The target is a bacterial EndoU nuclease domain-containing protein from Bacillota.

Target sequence: MVHNADYSTVVTPDMENKILEGERVGSSNRIKGGHSPKINDANPKYSVEVQQTFPDGTKKIKFITEFPDGNVSKIKTSTIFPDNWSDAKIIDSIKQVGDGVPIGKRIADNSYLYRDIIDGVQIEVIKQGNNVIAGYPTGGGTTGLPTGFTSK

Starting minibinder: LRPTAGTSALEIIKHAAEFIETASSPEARALLIEVHGIYQREMEIDPDEEDDDDFPPGGLSPEAQALNDAKFEELRVLSERAARVVAKIHAVLQ

Folding the sequences together gives this model.
Amino acid sequence: MVHNADYSTVVTPDMENKILEGERVGSSNRIKGGHSPKINDANPKYSVEVQQTFPDGTKKIKFITEFPDGNVSKIKTSTIFPDNWSDAKIIDSIKQVGDGVPIGKRIADNSYLYRDIIDGVQIEVIKQGNNVIAGYPTGGGTTGLPTGFTSK
Amino acid sequence: LRPTAGTSALEIIKHAAEFIETASSPEARALLIEVHGIYQREMEIDPDEEDDDDFPPGGLSPEAQALNDAKFEELRVLSERAARVVAKIHAVLQ
Repeated sequence: MVHNADYSTVVTPDMENKILEGERVGSSNRIKGGHSPKINDANPKYSVEVQQTFPDGTKKIKFITEFPDGNVSKIKTSTIFPDNWSDAKIIDSIKQVGDGVPIGKRIADNSYLYRDIIDGVQIEVIKQGNNVIAGYPTGGGTTGLPTGFTSK
Repeated sequence: LRPTAGTSALEIIKHAAEFIETASSPEARALLIEVHGIYQREMEIDPDEEDDDDFPPGGLSPEAQALNDAKFEELRVLSERAARVVAKIHAVLQ
């Protein structure tokens, strides 16, 4: 039986915001996340430089954004989903990948790594229990494990 | 391209080098140089990582945690200072 029948993966509203728009780290100017194709130079919230476009339609970018308190973020390197992926498709795809079989475990924080291809895009998801703590496109072709993960 | 009182912090950072060259006064230029230097310093102490969605990684040793805490405290101080410098730039440009 494929893991689809479980449907237990959770993406909270705060985690949706981190994945899509990016989230400020504490009171610093650092950002985590930011993978929505809405992160582009036509969006006045962002200043974006495209570094690479991958064959699967994802892009590696550098971006900065302005926070509500008037501060500006540090430059963040991020890979964003294809331009034609909606927010809903992104989050649903992350949930689908997270409902799969883990390929790695990070003992330091007891998290698990998931990786799968959804509509041609390779996606990595990290979960603690059922809760997504990271979800992003890889740019394709990734076979290794991120830092801290070992084979499950 | 020149900064005005309406130029956002984002635009100031995006165009800092050009704004420094075209600044209307020595005071405005000095403030633009200062804010540009602050953002460069942030990149020096915390270089951009390609895939840092779960930074800092869990399970740091006490020594690594202390270094990380010191880094984030410096980043916090720099961000507060940057905001004050931007406010001064806006005030100088009216």

Every structure and binding effect here is computed rather than measured.

## Trial 1: I13L

The starting design is our first template, the best design so far. Its I13, in helix 1, rests against target I64 and V72. Under I13L, predicted binding is worse. Leucine keeps I64 but loses V72, which suggests that the branching of the side chain matters here.

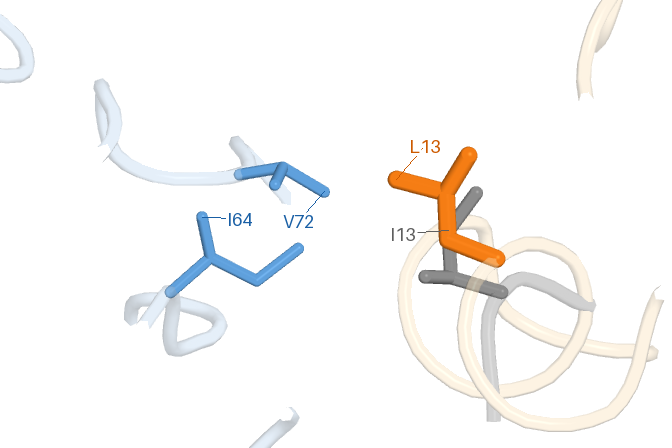
I13L beside target I64 and V72, with the old side chain gray, the new one orange and target residues blue. Here and below, any dashes link polar atoms that lie close in one sampled model; the text goes by what most predictions agree on, which may be fewer bonds.

## Trial 2: L10W and F72T

Binder L10, in helix 1, nestles among target Y46, S47, I64 and T65, while F72, in helix 3, meets target R30. If L10W and F72T are introduced, the computed verdict is impairment. The variant cannot be placed reliably. Tryptophan may be too bulky, or the phenylalanine may be missed.

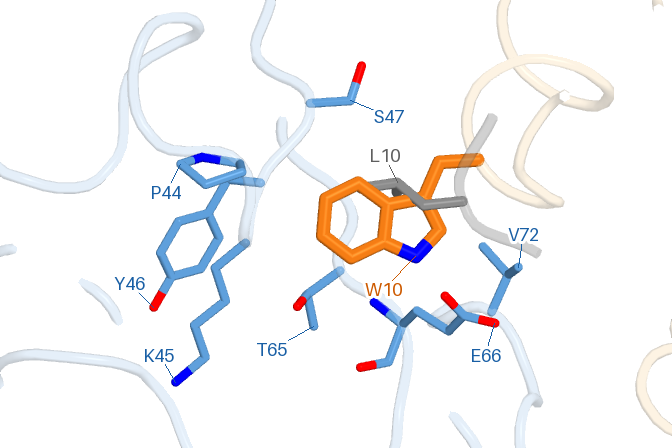
L10W with target Y46, S47, T65 and E66.

## Trial 3: L10A and G58W

Now L10A shrinks that same leucine, and G58W enlarges a binder loop residue with no lasting target contact. Modelled engagement of the target wanes. There is no dependable structure to inspect, but alanine plausibly leaves leucine's space unfilled, and tryptophan could restrict the loop.

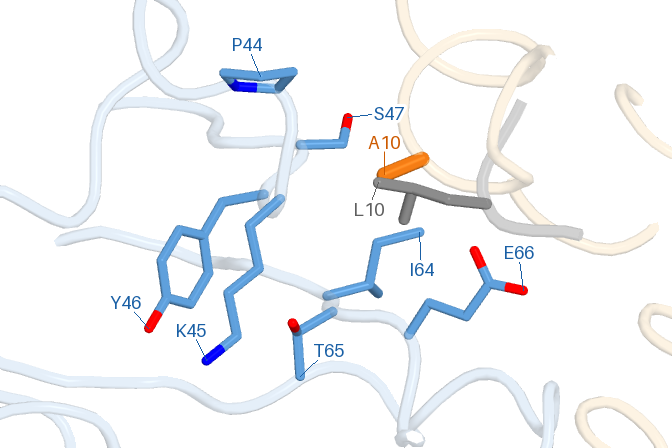
L10A with target Y46, S47, I64 and T65.

## Trial 4: F55M and R76P

Binder F55, in the long loop, grazes target K32, and R76, in helix 3, lies against target S27. The F55M/R76P variant's predicted affinity decreases sharply. Its placement is uncertain. Proline is a suspect, since it lacks the backbone hydrogen that a helix uses for bonding.

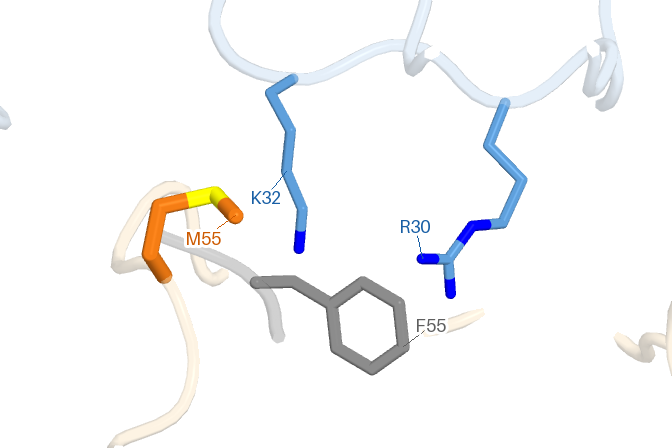
F55M with target R30 and K32.

## Trial 5: S8E and L10F

Binder S8, in a loop, brushes target E66, close to where L10 meets target I64 and T65. Under S8E and L10F, binding is expected to be worse, and no clear pose emerges. Three replacements hint that leucine fits position 10 best, though each comes with another mutation.

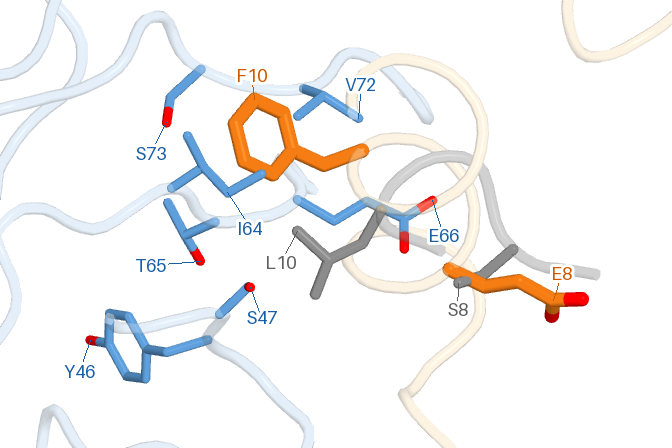
L10F and S8E, overlaid on the template's pose, with target Y46, I64 and E66.

## Trial 6: I13D and F55E

Here acids replace binder I13, which covers target I64 and V72, and F55, which skims target K32. If I13D and F55E are introduced, the predicted verdict is severe impairment. We have no trustworthy pose, but burying a charge against two hydrophobic side chains would probably be costly.

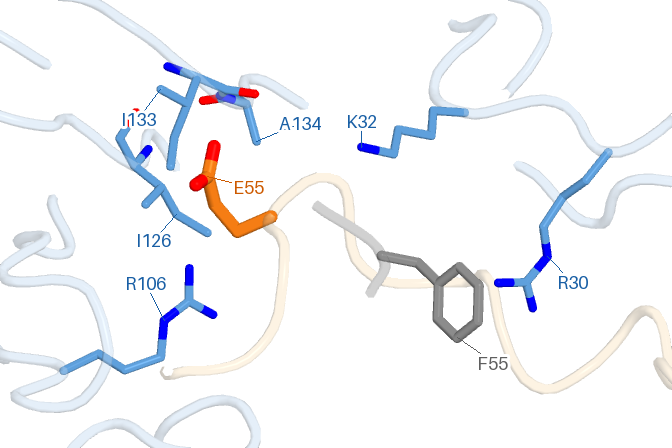
F55E, overlaid on the template's pose, with target R30, K32 and R106.

## Trial 7: S79Y

Binder S79, in helix 3, only just reaches target S28, N29 and N71. Computed engagement by the S79Y variant wanes. The binding geometry is unresolved; perhaps the ring crowds this edge of the site.

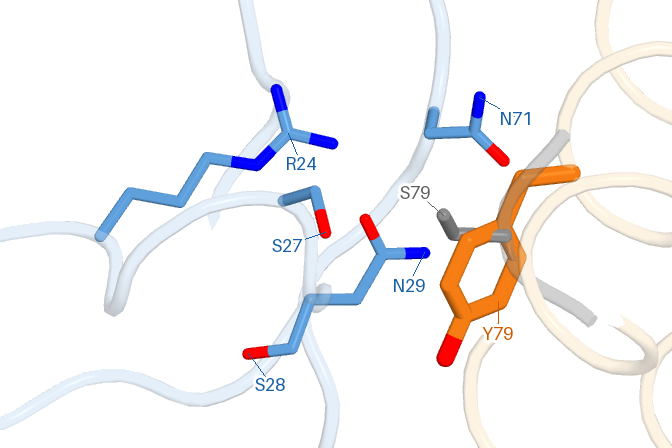
S79Y with target S28, N29 and N71.

## Trial 8: A9M and E49D

Binder A9, in helix 1, grazes target E66 and V72, and the binder's loop residue E49 has no steady partner. The A9M/E49D variant's predicted affinity is roughly maintained, so we keep the template.

Methionine settles on target V72, and aspartate brushes target I75 and T77. As the pose shifts, binder Y39 loses V72, and binder D52 trades its salt bridge with target R30 for hydrogen bonds to G33 and H35. Gains and losses seem to cancel.

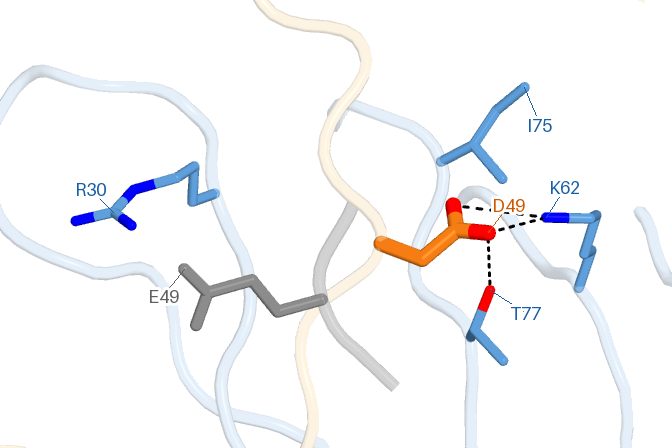
Binder E49D with target K62, I75 and T77.

## Trial 9: R76P

This time R76P comes alone, removing the binder arginine that leans on target S27. Under this mutation, modelled binding is worse, with no reliable pose. Helix distortion or the lost contact could explain it. The penalty is smaller than in trial 4, so F55M probably adds harm there.

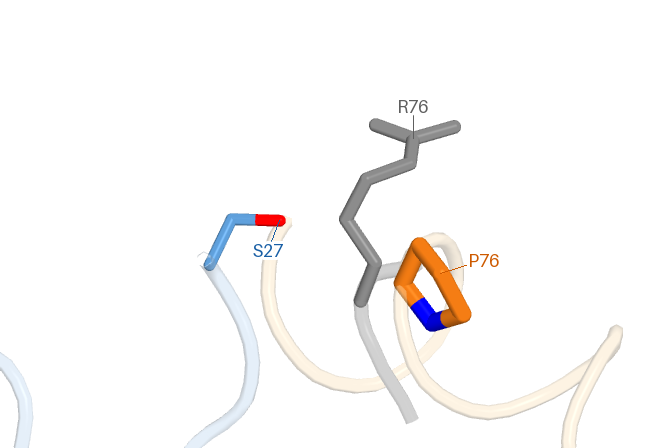
R76P, overlaid on the template's pose, with target S27.

## Trial 10: D51L and G58S

Neither D51 nor G58, both in the binder's long loop, holds a steady target contact. If D51L and G58S are introduced, the computed verdict is improvement, and this variant becomes the template.

Leucine lies against target Y136, while serine lightly touches target T147 and G148. The pose shifts, moving binder Y39 from target V72 to I64 and I75. A hydrophobic side chain plausibly suits the tyrosine ring better than an acid does, but we cannot credit either mutation alone.

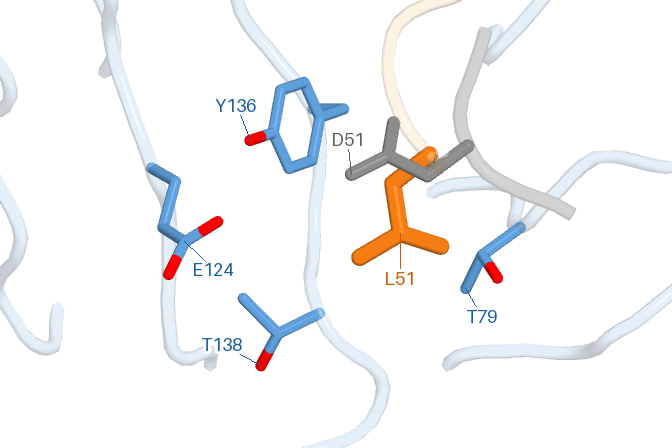
D51L with target T79, E124, Y136 and T138.

## Trial 11: E49D and F55Q

In the new template, binder E49 skims target I75, K76 and T77, and F55 rests on target R106. Predicted engagement by the E49D/F55Q variant persists about unchanged, and the template stays. Aspartate meets target K76 and hydrogen-bonds to the T77 backbone, while glutamine contacts target D109, apparently an even trade.

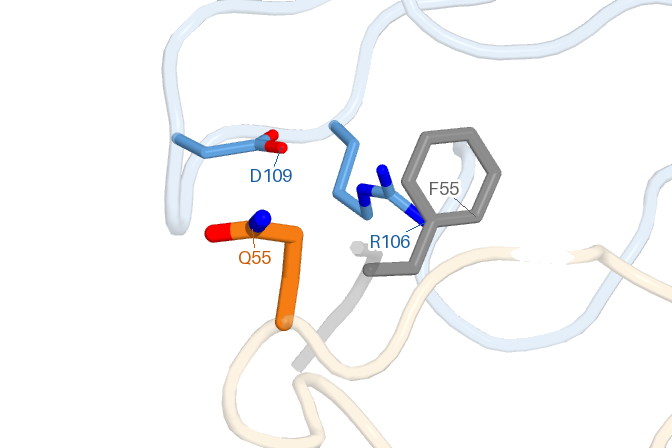
F55Q with target R106 and D109.

## Trial 12: L51G and S79Y

Binder L51 sits on target Y136, and S79 now grazes target N29, V72 and K74. The L51G/S79Y variant's computed affinity decreases. Glycine gives up Y136, and in a shifted pose tyrosine reaches target S28, N29 and N71. Since S79Y is also unfavorable alone, we cannot simply blame the missing leucine.

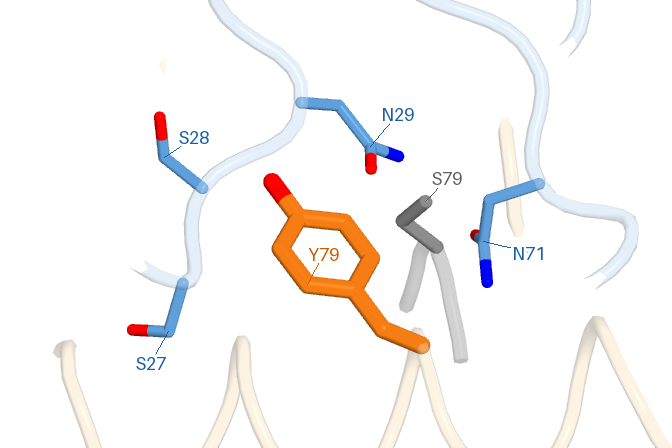
S79Y with target S27, S28, N29 and N71.

## Trial 13: E42I and I45Y

Binder E42, in helix 2, presses on target I75, and the backbone of loop residue I45 hydrogen-bonds to target K62. Under E42I and I45Y, predicted binding is far worse. Both contacts vanish as the pose moves; binder M43 also loses target K62, and Y39 loses target I75. That collective loss likely explains the large drop.

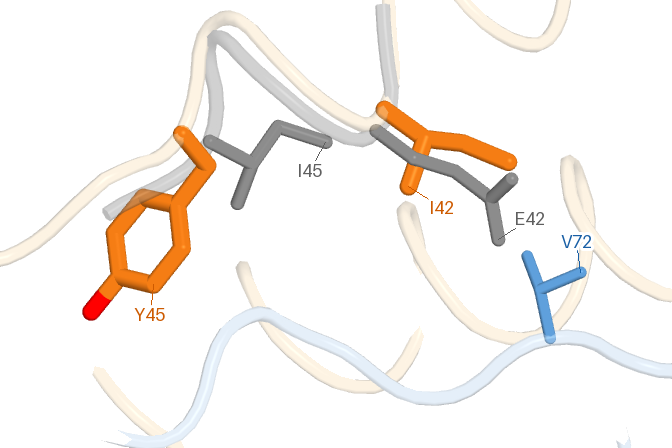
E42I and I45Y with target V72.

## Trial 14: M43H and D53A

Binder M43, in helix 2, fits against target E49, K62 and I75, while loop residue D53 brushes target K32. If M43H and D53A are introduced, the modelled verdict is impairment. Histidine keeps those neighbors and hydrogen-bonds to target E49, but the backbone bond to K62 goes, and alanine has no steady partner. A rigid polar ring may fit less well, or the loop may miss its acid.

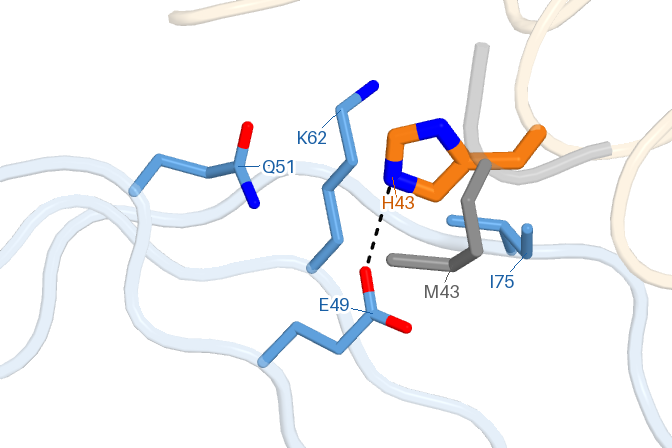
M43H with target E49, K62 and I75.

## Trial 15: A9K and S79I

Binder A9 lightly touches target E66, G70 and V72, as S79 does target N29, V72 and K74. Predicted engagement by the A9K/S79I variant wanes. Lysine settles on target V72 and isoleucine on target K74, while binder L51 loses target Y136. The local contacts do not explain the decline.

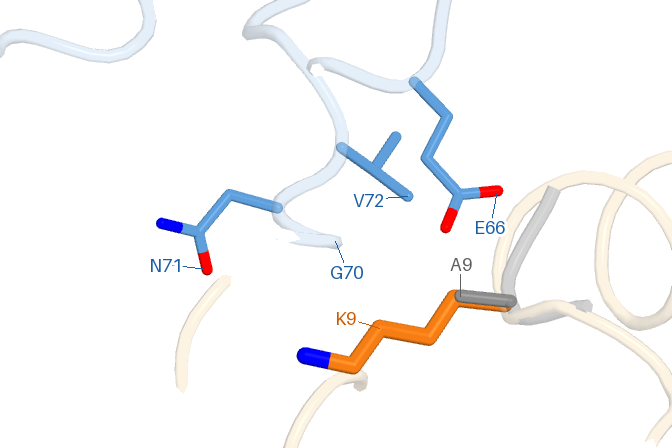
A9K with target E66, G70 and V72.

## Trial 16: M43L and D54G

Binder M43 contacts target E49, K62 and I75, and loop residue D54 forms salt bridges with target K18 and K32. The M43L/D54G variant's predicted affinity increases greatly, making it the template.

Leucine preserves methionine's contacts, including the backbone bond to target K62. Glycine surrenders both salt bridges, and binder L51 leaves target Y136. In exchange, binder E49 bonds to the target's T77 backbone and S58 settles against target T147. Glycine's flexibility may let the loop seat better, though this trial cannot separate the mutations.

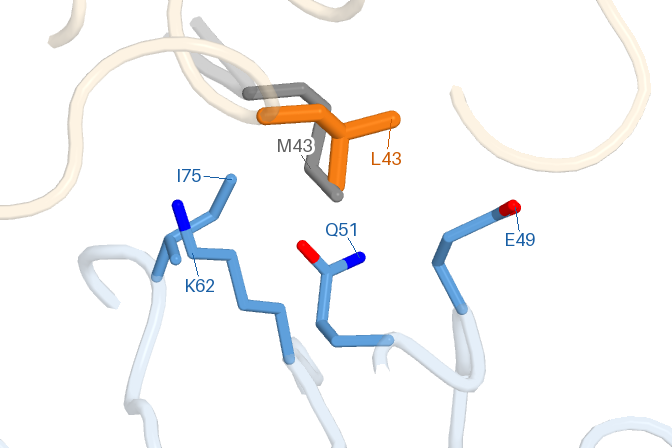
M43L with target E49, K62 and I75.

## Trial 17: A82R

Binder A82, in helix 3, makes no lasting contact with the target. Under A82R, computed binding is better, and we carry the mutation forward. Arginine hydrogen-bonds to the backbone of target S73, probably because its long side chain spans a gap that alanine cannot.

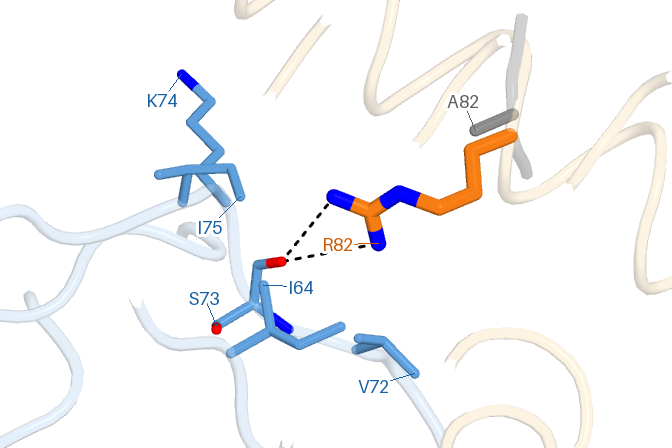
A82R with target V72, S73 and K74.

## Trial 18: A9S and L43M

Binder A9 skims target E66, G70 and V72, and L43 rests against target E49, K62 and I75. If A9S and L43M are introduced, the predicted verdict is essentially no change, so the template stands. Serine gains a backbone hydrogen bond with target E66, and methionine matches leucine's contacts. Unless A9S masks a loss, this points toward D54G as the larger contributor in trial 16.

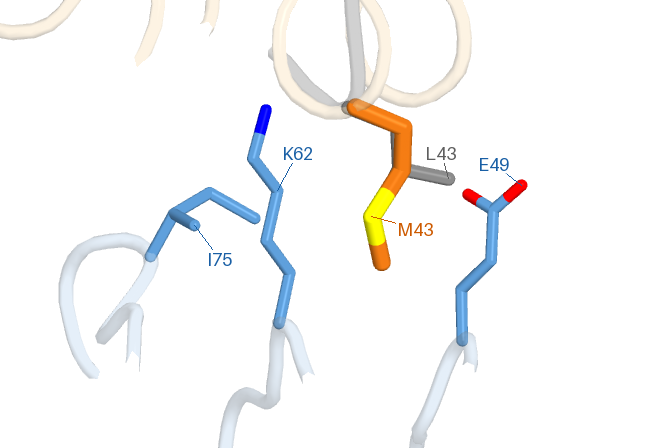
L43M with target E49, K62 and I75.

## The design and its target

The best design overall carries M43L, D51L, D54G, G58S and A82R, and is predicted to bind far better than the start.

Final sequence: LRPTAGTSALEIIKHAAEFIETASSPEARALLIEVHGIYQRELEIDPDEELDDGFPPSGLSPEAQALNDAKFEELRVLSERRARVVAKIHAVLQ

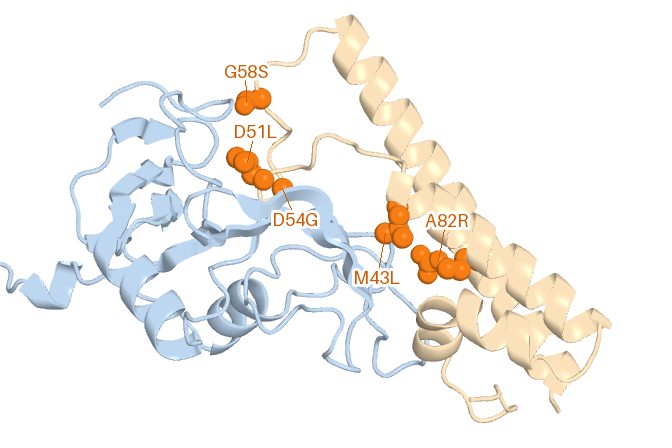
The final complex, with the target pale blue, the binder pale orange and side chains that differ from the start as orange spheres.

So what does this target want? The predictions favor aliphatic side chains on helix 1: L10 against target Y46, I64 and T65, and I13 against target I64 and V72. On helix 2, binder Y39, E42 and L43 cover target I75, with leucine or methionine apparently both suitable at 43. The backbone at binder positions 43 and 45 holds target K62.

In the binder's loop, the predictions favor leucine at 51 together with serine at 58, and probably glycine at 54. The final model keeps acids where they have partners: binder D52 with target H35, and D53 with target R106. On helix 3, arginine at 82 is favored for reaching the target backbone.

The predictions argue against leucine at binder position 13, proline at 76 and tyrosine at 79. With less certainty about individual causes, they also discourage resizing L10, putting a charge at 13, and disturbing the contacts around target K62 and I75.